User: What surface does the binder cover on this target, an ANTAR domain-containing protein from Cryobacterium?

Target: MCGACGATVYPDPVMGNEHTLRNRILVAQTVSAVYAGLPGAPRISALAAGWSVTSATGSISLCQTVADIWRALPVGSASVLQQALEMRALAEEPSGLSVRVVALGLDLTRQRLLAGTPR

Starting nanobody: QVQLVESGGGLVQAGDSLRLSCAASGRTIILYDMGWFRQAPGKERERVASIGPYPGRTDYADSVKGRFTISRDNAKRTLYLQMNTLKPEDTAVYYCAASKNGRIDYWGQGTQVTVSS

Predicted starting complex, target first:
């Protein structure tokens, strides 16, 4: 989705009715915290209707959903990322926005690991 | 360590509804995919429904689509199965299960559901 369409807020099951600037900032902070201490940490910035993700090499992705953010981020070692996501999920309140953000990241990362192993 | 305890089974008539619950011990359950399985007498255990840690990612066996709904409440560490329009073919022991790595890590002890015609 192009940035010119960014005034429209797309439906996002993770955000639900909570798609405010304050909550977009919280999402950016939550995802950044997972990458703290990992190589190639990206920069994630809240925008008026979504986020931008700037990779360590300077590439910029415009994201409209929390799933878009996770898909734009480097995986590195999937098992290391999975462990970071698990630790973050246990640190978050079980019913808050931040744990939903982390749980989505965990789900997507596990799918990448399972895709390398027959089921 | 996680323990899973099912409840809500019983004897009902065809066409009735029943809601199963699965209480999980331990905060780490929020990291798991969860699901319901069932085993009828003389048959192999089969998957009924599954749900990921992320709400909204669900999957159902064809035999229950449109009739059963899986859900979870991570704050209460509880998995649910709403079973509507029950049929005698749904008679089985229903098991709660949790999986983190593509294999079932934990099973409950099961709850009997009996649907009479």
């Amino acid at each position: 989705m192009c940035g010119a369409c960014g005034a429209t807020v797309y439906p996002d099951p993770v955000m639900g009715n909570e798609h405010t600037l304050r909550n977009r900032i919280l999402v950016a902070q939550t995802v950044s915290a997972v990458y703290a201490g990992l190589p190639g940490a990206p920069r994630i910035s809240a925008l008026a209707a979504g986020w931008s993700v700037t990779s360590a090499t300077g590439s910029i992705s415009l994201c409209q959903t929390v799933a878009d953010i996770w898909r734009a981020l480097p995986v590195g070692s999937a098992s290391v990322l999975q462990q970071a996501l698990e630790m973050r999920a246990l640190a978050e309140e079980p019913s808050g926005l931040s744990v939903r953000v982390v749980a989505l990241g965990l789900d997507l990362t596990r799918q990448r690991l399972l895709a390398g192993t027959p089921r | 360590q996680v323990q899973l305890v099912e409840s809500g089974g019983g004897l009902v008539q065809a066409g009735d509804s029943l809601r199963l619950s699965c209480a999980a011990s331990g905060r780490t359950i929020i990291l798991y995919d969860m699901g319901w399985f069932r085993q009828a007498p003389g048959k192999e255990r089969e998957r009924v429904a599954s749900i990921g840690p992320y709400p909204g990612r669900t999957d159902y066996a064809d035999s229950v689509k449109g009739r059963f709904t899986i859900s979870r409440d991570n704050a209460k560490r509880t998995l649910y199965l709403q079973m509507n329009t029950l049929k005698p073919e749904d008679t089985a022991v229903y098991y709660c299960a949790a999986s983190k790595n593509g294999r079932i890590d934990y099973w409950g002890q099961g709850t009997q559901v009996t649907v009479s015609s």

Reply: The modelled site is a mostly helical face with adjoining loops, mixing hydrophobic and charged side chains. Every structure and binding outcome here is computed, with none measured by experiment. Numbering runs sequentially along each chain, without an antibody scheme.

User: The starting nanobody has no reliable placement, so its CDR2 residue Pro53 has no known partners. True or false: P53G would cost it some binding.

Reply: False; predicted binding stays about the same. The placement is still uncertain, and the start remains the baseline.

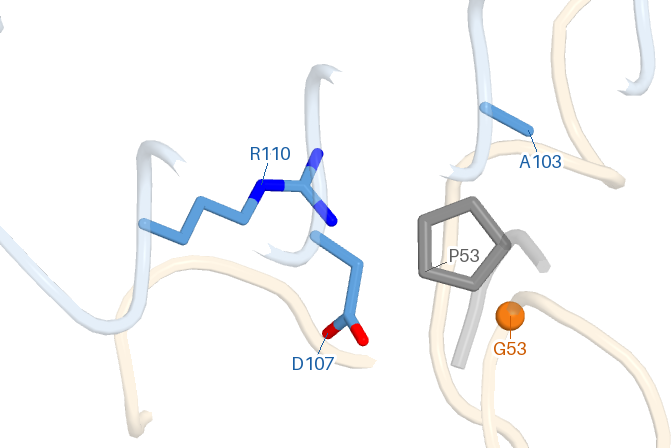
P53G near target Ala103, Asp107 and Arg110, with the old side chain gray, the new one orange and target residues blue. Here and below, any dashes link polar atoms that lie close in one sampled model; the text counts only contacts that most of the models share.

User: Does R27S+R57V+K100Q, one mutation in each CDR, disrupt association?

Reply: Yes, predicted association weakens. Three positive charges go together, but with neither design docked convincingly, none can be singled out.

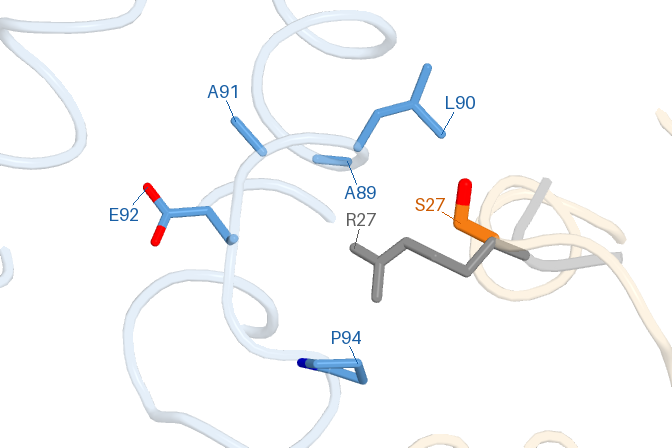
R27S near target Ala89, Leu90 and Glu92.

User: Which direction does affinity move with K100D alone, in CDR3?

Reply: Downward, in the prediction. This hints that an acid suits the position poorly, though there are no dependable contacts to say why.

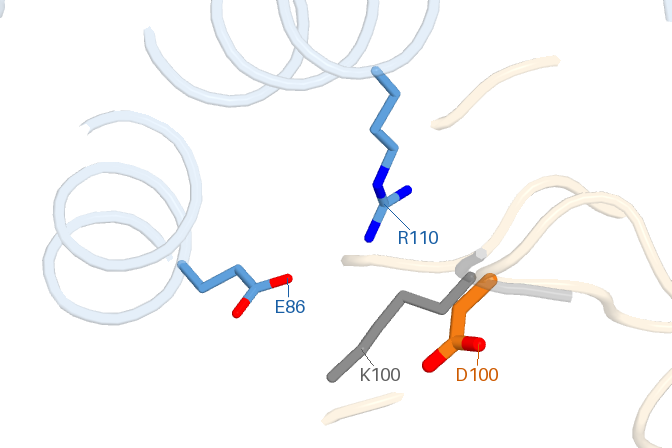
K100D near target Glu86 and Arg110.

User: Is binding gained or reduced with P55E, in CDR2?

Reply: Gained, by a large predicted margin, and this becomes the baseline. The nanobody now settles into a definite position, with Glu55 just grazing target Arg100. That seems too little to explain the gain; charge attraction or a loop freed from proline may contribute.

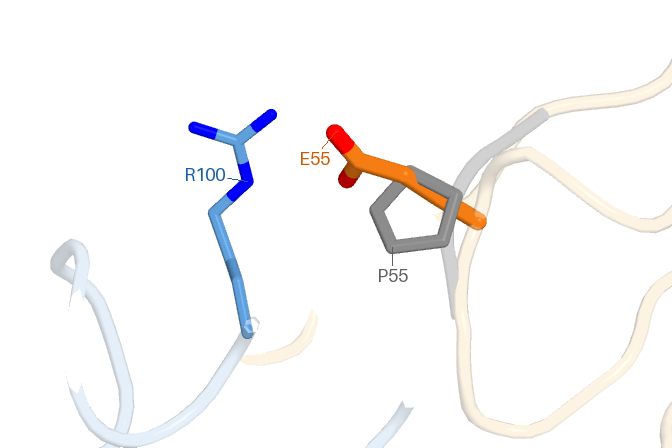
P55E near target Arg100.

User: Binder Pro53 now rests against target Leu106 and Asp107. Does P53A enhance binding?

Reply: No, it sharply reduces predicted binding, and the docking becomes uncertain. In this background, the proline ring may supply packing or loop shape that alanine cannot.

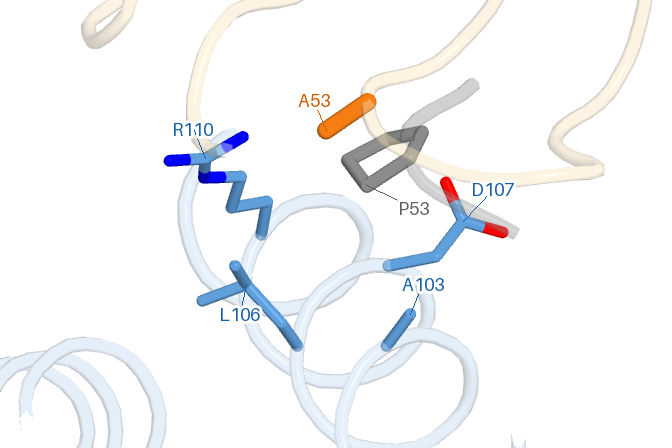
P53A near target Ala103, Leu106 and Asp107.

User: Binder Arg57, in CDR2, lies against target Asp107 and forms a salt bridge with it. True or false: R57I would cost some binding.

Reply: True, the predicted loss is large, and no clear placement survives. Isoleucine cannot pair with an acid, and this baseline may depend on that pairing.

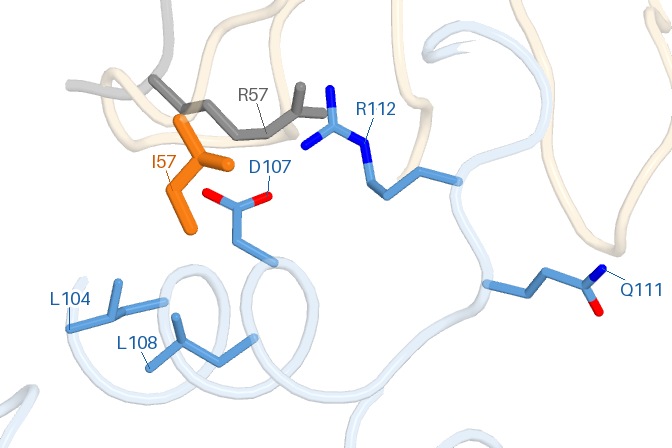
R57I near target Leu104, Asp107 and Gln111.

User: Binder Leu31, in CDR1, touches target Glu86 and Leu90, with a backbone hydrogen bond to Arg110. Does L31V disrupt association?

Reply: No, predicted association is essentially unaffected, so the baseline stays. Val31 keeps those contacts and adds target Leu106. Elsewhere, binder Asp33 gains a salt bridge to target Arg110 and binder Ile30 leaves target Ala89, among other shifts that apparently even out.

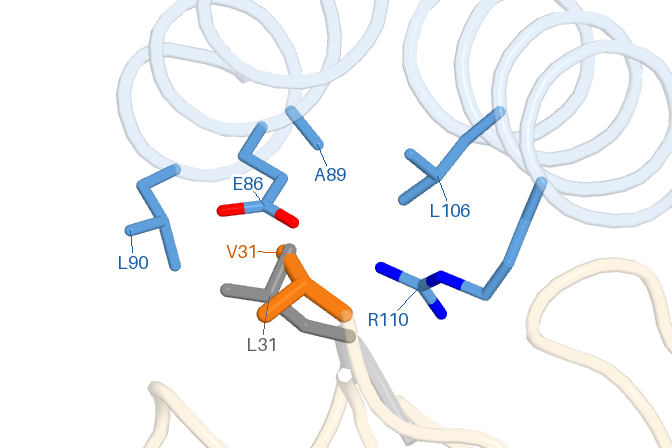
L31V near target Glu86, Leu90, Leu106 and Arg110.

User: Binder Glu55 grazes target Arg100. Binder Lys100 pairs with target Glu86 while lying against the like-charged Arg110, and binder Arg103, in CDR3, has no lasting partner. Which way does affinity move with E55P+K100R+R103V?

Reply: Steeply downward, as modelled. Pro55 and Val103 make no stable contact, and the binder's new arginine loses the salt bridge while staying near target Arg110. Undoing the helpful P55E is a likely cause, though this design doesn't isolate it.

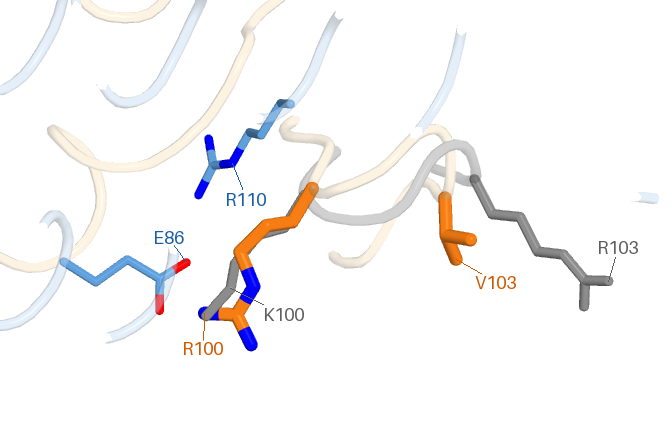
K100R and R103V, with target Glu86 and Arg110.

User: Next to Lys100, binder Asn101 skims target Gln82 and Leu114, and Gly102 skims Leu114. Is binding gained or reduced with K100E+N101K+G102I?

Reply: Greatly reduced in the prediction, with no dependable docking. An acid facing target Glu86 could be repelled, and replacing glycine could strain CDR3, but the effects can't be separated.

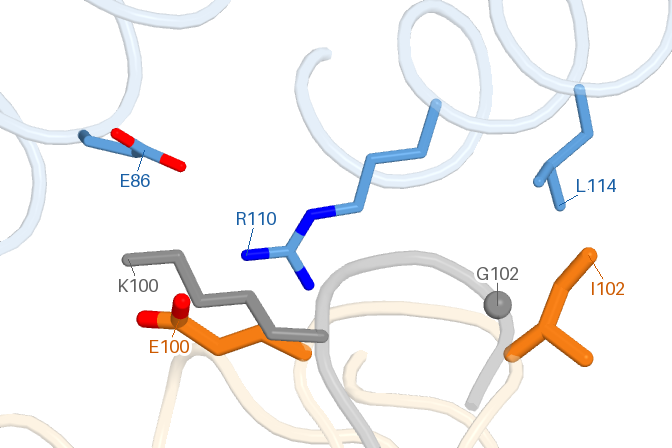
K100E and G102I near target Glu86, Arg110 and Leu114.

User: Does K100I alone, replacing the lysine between target Glu86 and Arg110, enhance binding?

Reply: No, predicted binding is about unaltered, and the baseline keeps lysine. Ile100 still leans on target Arg110. Losing the salt bridge may be offset by losing the repulsion from that arginine.

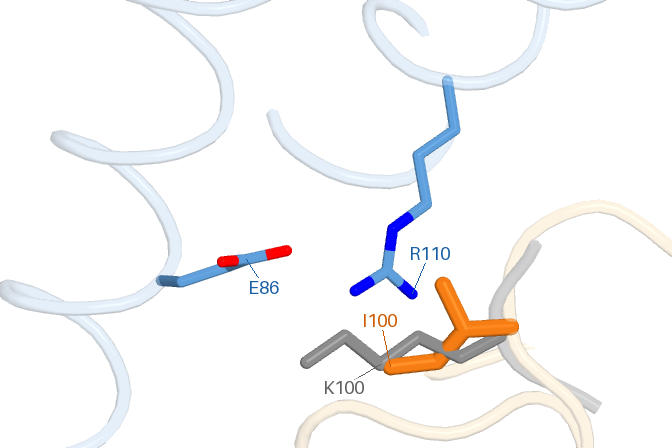
K100I near target Glu86 and Arg110.

User: In CDR2, binder Tyr54 nestles against target Val14, Ala103 and Leu104, while Glu55 is near target Arg100 and Arg57 pairs with Asp107. True or false: Y54R+E55G+R57E would cost some binding.

Reply: True, predicted binding falls heavily and the placement is lost. Putting charge on a hydrophobic patch, dropping Glu55 and facing target Asp107 with an acid could each contribute.

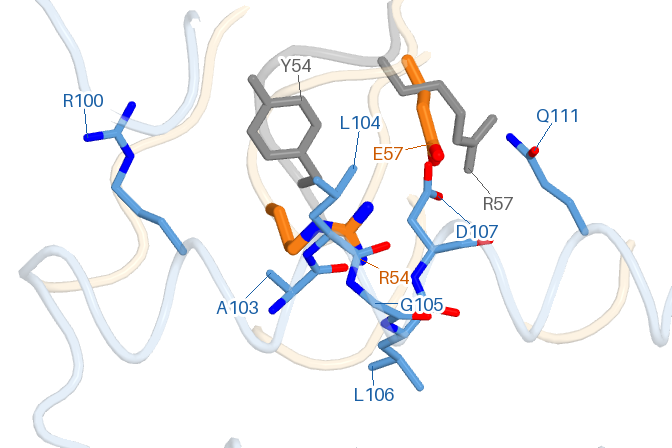
Y54R and R57E laid onto the earlier design's pose, near target Arg100, Ala103, Leu104 and Asp107.

User: Binder Arg27, in CDR1, touches target Leu90 and hydrogen-bonds to its backbone. Does R27E+Y54H+R57L, which also replaces that tyrosine and the partner of Asp107, disrupt association?

Reply: Yes, the predicted disruption is severe, leaving no trustworthy arrangement. Contacts in both CDR1 and CDR2 are probably weakened together.

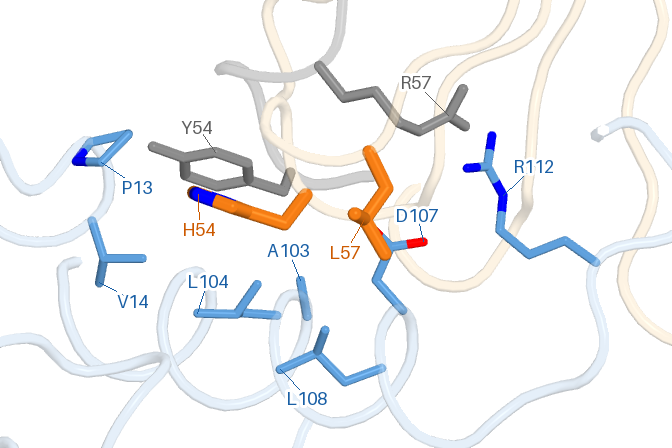
Y54H and R57L near target Val14, Ala103, Leu104 and Asp107.

User: Binder Leu31 touches target Glu86 and Leu90, Pro53 touches Leu106 and Asp107, and Arg57 pairs with Asp107. Which direction does affinity move with L31V+P53A+R57I?

Reply: Upward in the prediction, giving a new baseline, although individually one mutation is neutral and the others are very harmful. Val31 adds target Leu106, Ala53 meets target Ala103 and makes a backbone hydrogen bond to Asp107, and Ile57 lies against Asp107. Binder Asp33 also pairs with target Arg110, and Tyr54 reaches target Arg100. The smaller side chains may let both loops reseat together.

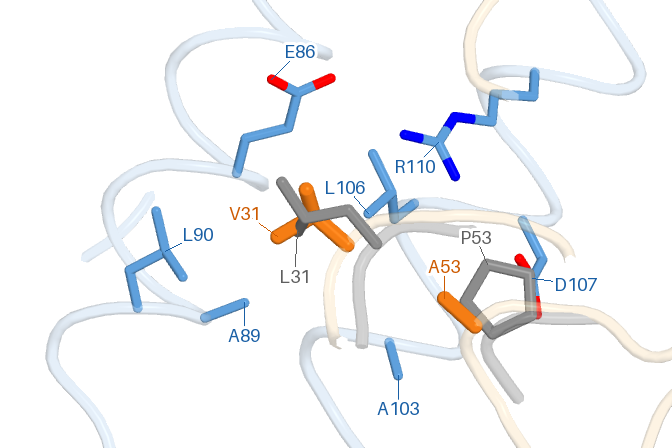
L31V and P53A near target Glu86, Leu90, Ala103, Leu106 and Asp107.

User: Binder Asp33, in CDR1, pairs with target Arg110 but sits near the like-charged Asp107. Binder Ser50, in CDR2, and Arg103 have no steady partners. Is binding gained or reduced with D33E+S50Y+R103E?

Reply: Gained, as modelled, and all three mutations join the baseline. Glu33 rests on target Arg110 without the salt bridge, Tyr50 brushes Asp107, and Glu103 stays free. Relief of the repulsion from Asp107 may help, but no mutation can take sole credit.

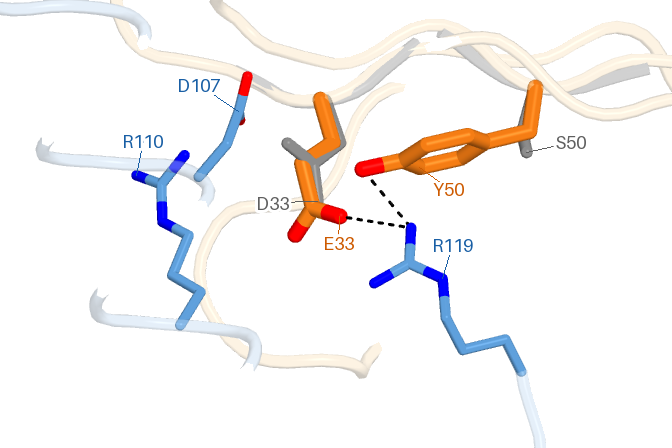
D33E and S50Y near target Asp107, Arg110 and Arg119.

User: Binder Thr28, in CDR1, touches target Leu90, and Gly52, in CDR2, skims Asp107. Tyr54 covers target Val14, Arg100, Ala103 and Leu104, with a backbone hydrogen bond to Asp107. Does T28L+G52H+Y54L enhance binding?

Reply: No, it greatly reduces predicted binding, and the docking turns unreliable. Histidine may crowd the space at glycine, and leucine may not replace the ring's broad surface.

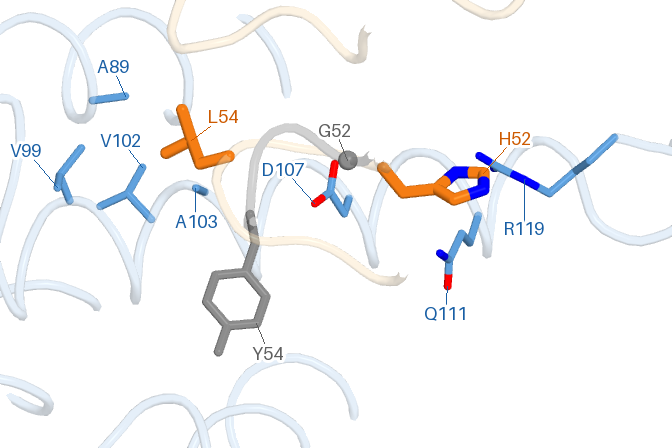
Y54L and G52H laid onto the earlier design's pose, near target Val99, Ala103 and Asp107.

User: Binder Val31 sits among target Glu86, Leu90 and Leu106, Ala53 meets Ala103, and Tyr54 covers the Leu104 patch. True or false: V31W+A53K+Y54D would cost some binding.

Reply: True, much predicted binding is lost, along with any clear placement. Plausibly, bulky residues overfill snug sites while aspartate suits the hydrophobic patch poorly.

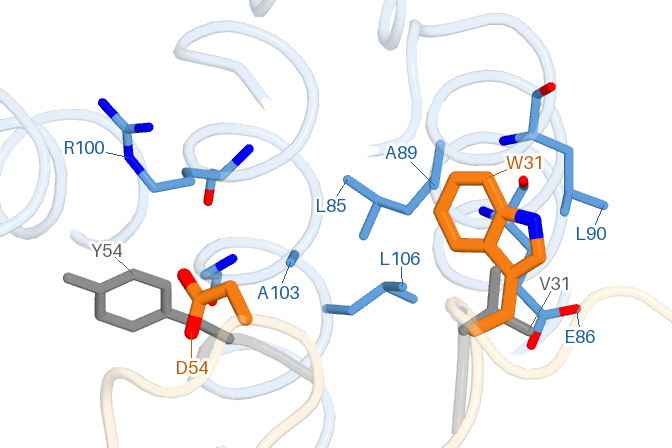
Y54D and V31W laid onto the earlier design's pose, near target Glu86, Leu90, Ala103 and Leu104.

User: Does Y54K alone, at that same patch, disrupt association?

Reply: Yes, strongly, in the prediction. Lys54 keeps target Val14, Ala103 and the backbone bond to Asp107, but loses Arg100 and Leu104. This single mutation suggests that the ring's breadth matters, and a positive charge near target Arg100 may also hurt.

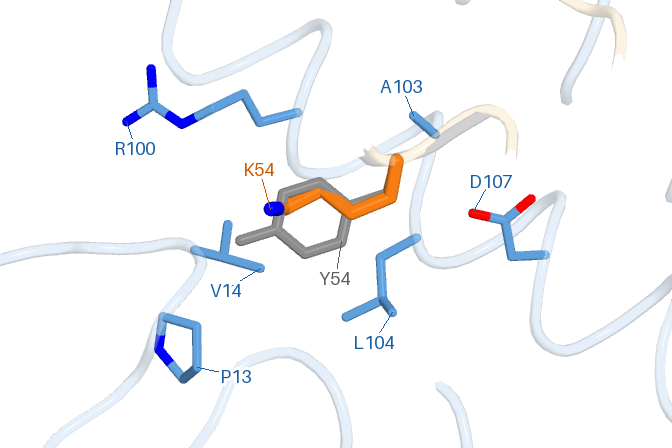
Y54K near target Val14, Arg100, Ala103 and Leu104.

User: Binder Gly52 skims target Asp107, Tyr54 fills its patch, and Lys100 pairs with Glu86, with a backbone hydrogen bond to Arg110. Where does affinity move with G52Q+Y54V+K100D?

Reply: Far downward, as computed, with no settled docking. Losing the ring and placing an acid by target Glu86 both fit earlier losses, while the glutamine's share is unknown.

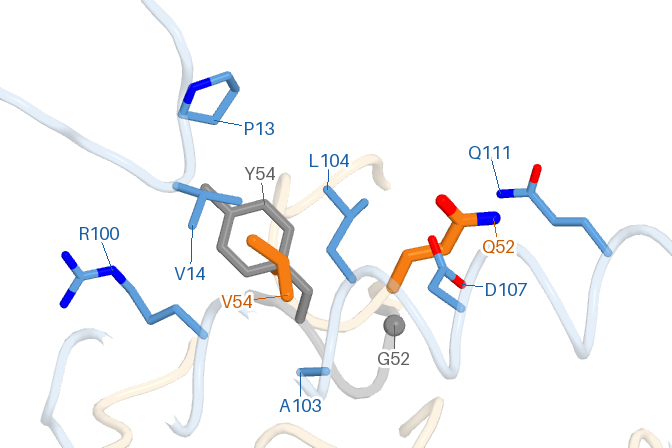
Y54V and G52Q near target Val14, Ala103, Leu104 and Asp107.

User: Binder Thr28 and Val31 both touch target Leu90, and Ile57 touches Asp107. Is binding gained or reduced with T28L+V31N+I57R?

Reply: Sharply reduced in the prediction, and the placement dissolves. Polar asparagine may fit badly between the target's leucines. Arg57 suits an earlier baseline, but its return isn't enough here.

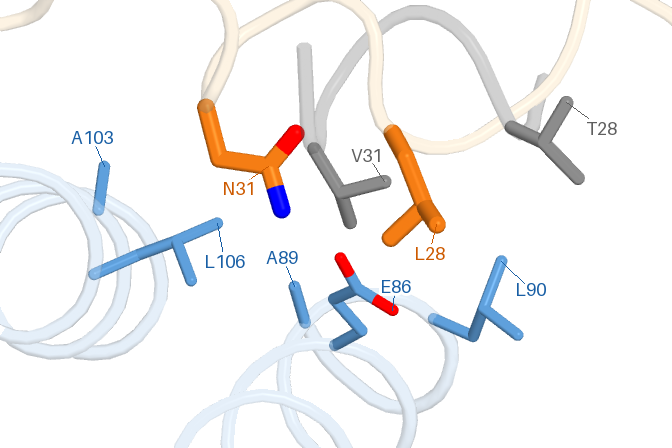
V31N and T28L near target Glu86, Leu90 and Leu106.

User: Which design is best overall?

Reply: The one carrying L31V+D33E+S50Y+P53A+P55E+R57I+R103E, with a confidently modelled interface and far better predicted binding than the start.

Final nanobody: QVQLVESGGGLVQAGDSLRLSCAASGRTIIVYEMGWFRQAPGKERERVAYIGAYEGITDYADSVKGRFTISRDNAKRTLYLQMNTLKPEDTAVYYCAASKNGEIDYWGQGTQVTVSS

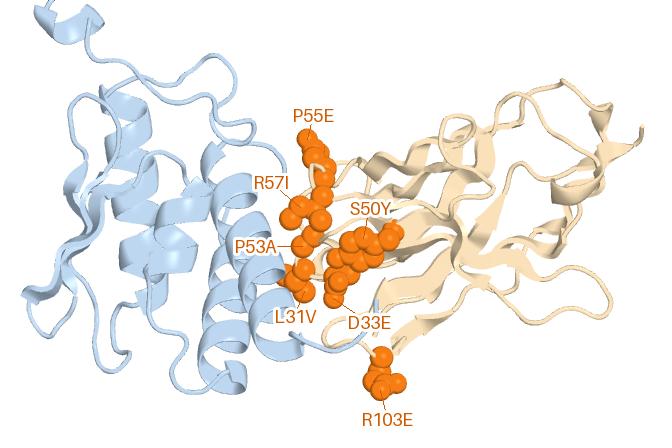
The final complex, with the target pale blue, the binder pale orange and side chains that differ from the start as orange spheres.

User: What does this target want from a binder?

Reply: The predictions favor tyrosine at binder position 54, spread across target Val14, Arg100, Ala103 and Leu104. They favor a modest hydrophobic residue at 31, against target Leu90 and Leu106, with binder Arg27, Thr28 and Ile30 also gathered around Leu90. Glutamate is preferred to proline at 55, despite little direct contact.

Around target Asp107, binder Ala53 and Ile57 are favored in combination with Val31, though neither works alone. Glu33 against target Arg110 belongs to a favored group with Tyr50 and Glu103. Binder position 100 accepts lysine, which pairs with target Glu86, or isoleucine.

The predictions argue against replacing Tyr54 or putting an acid at binder position 100. Less certainly, since these appear only in combinations, they discourage enlarging Gly52 and making position 31 bulky or polar.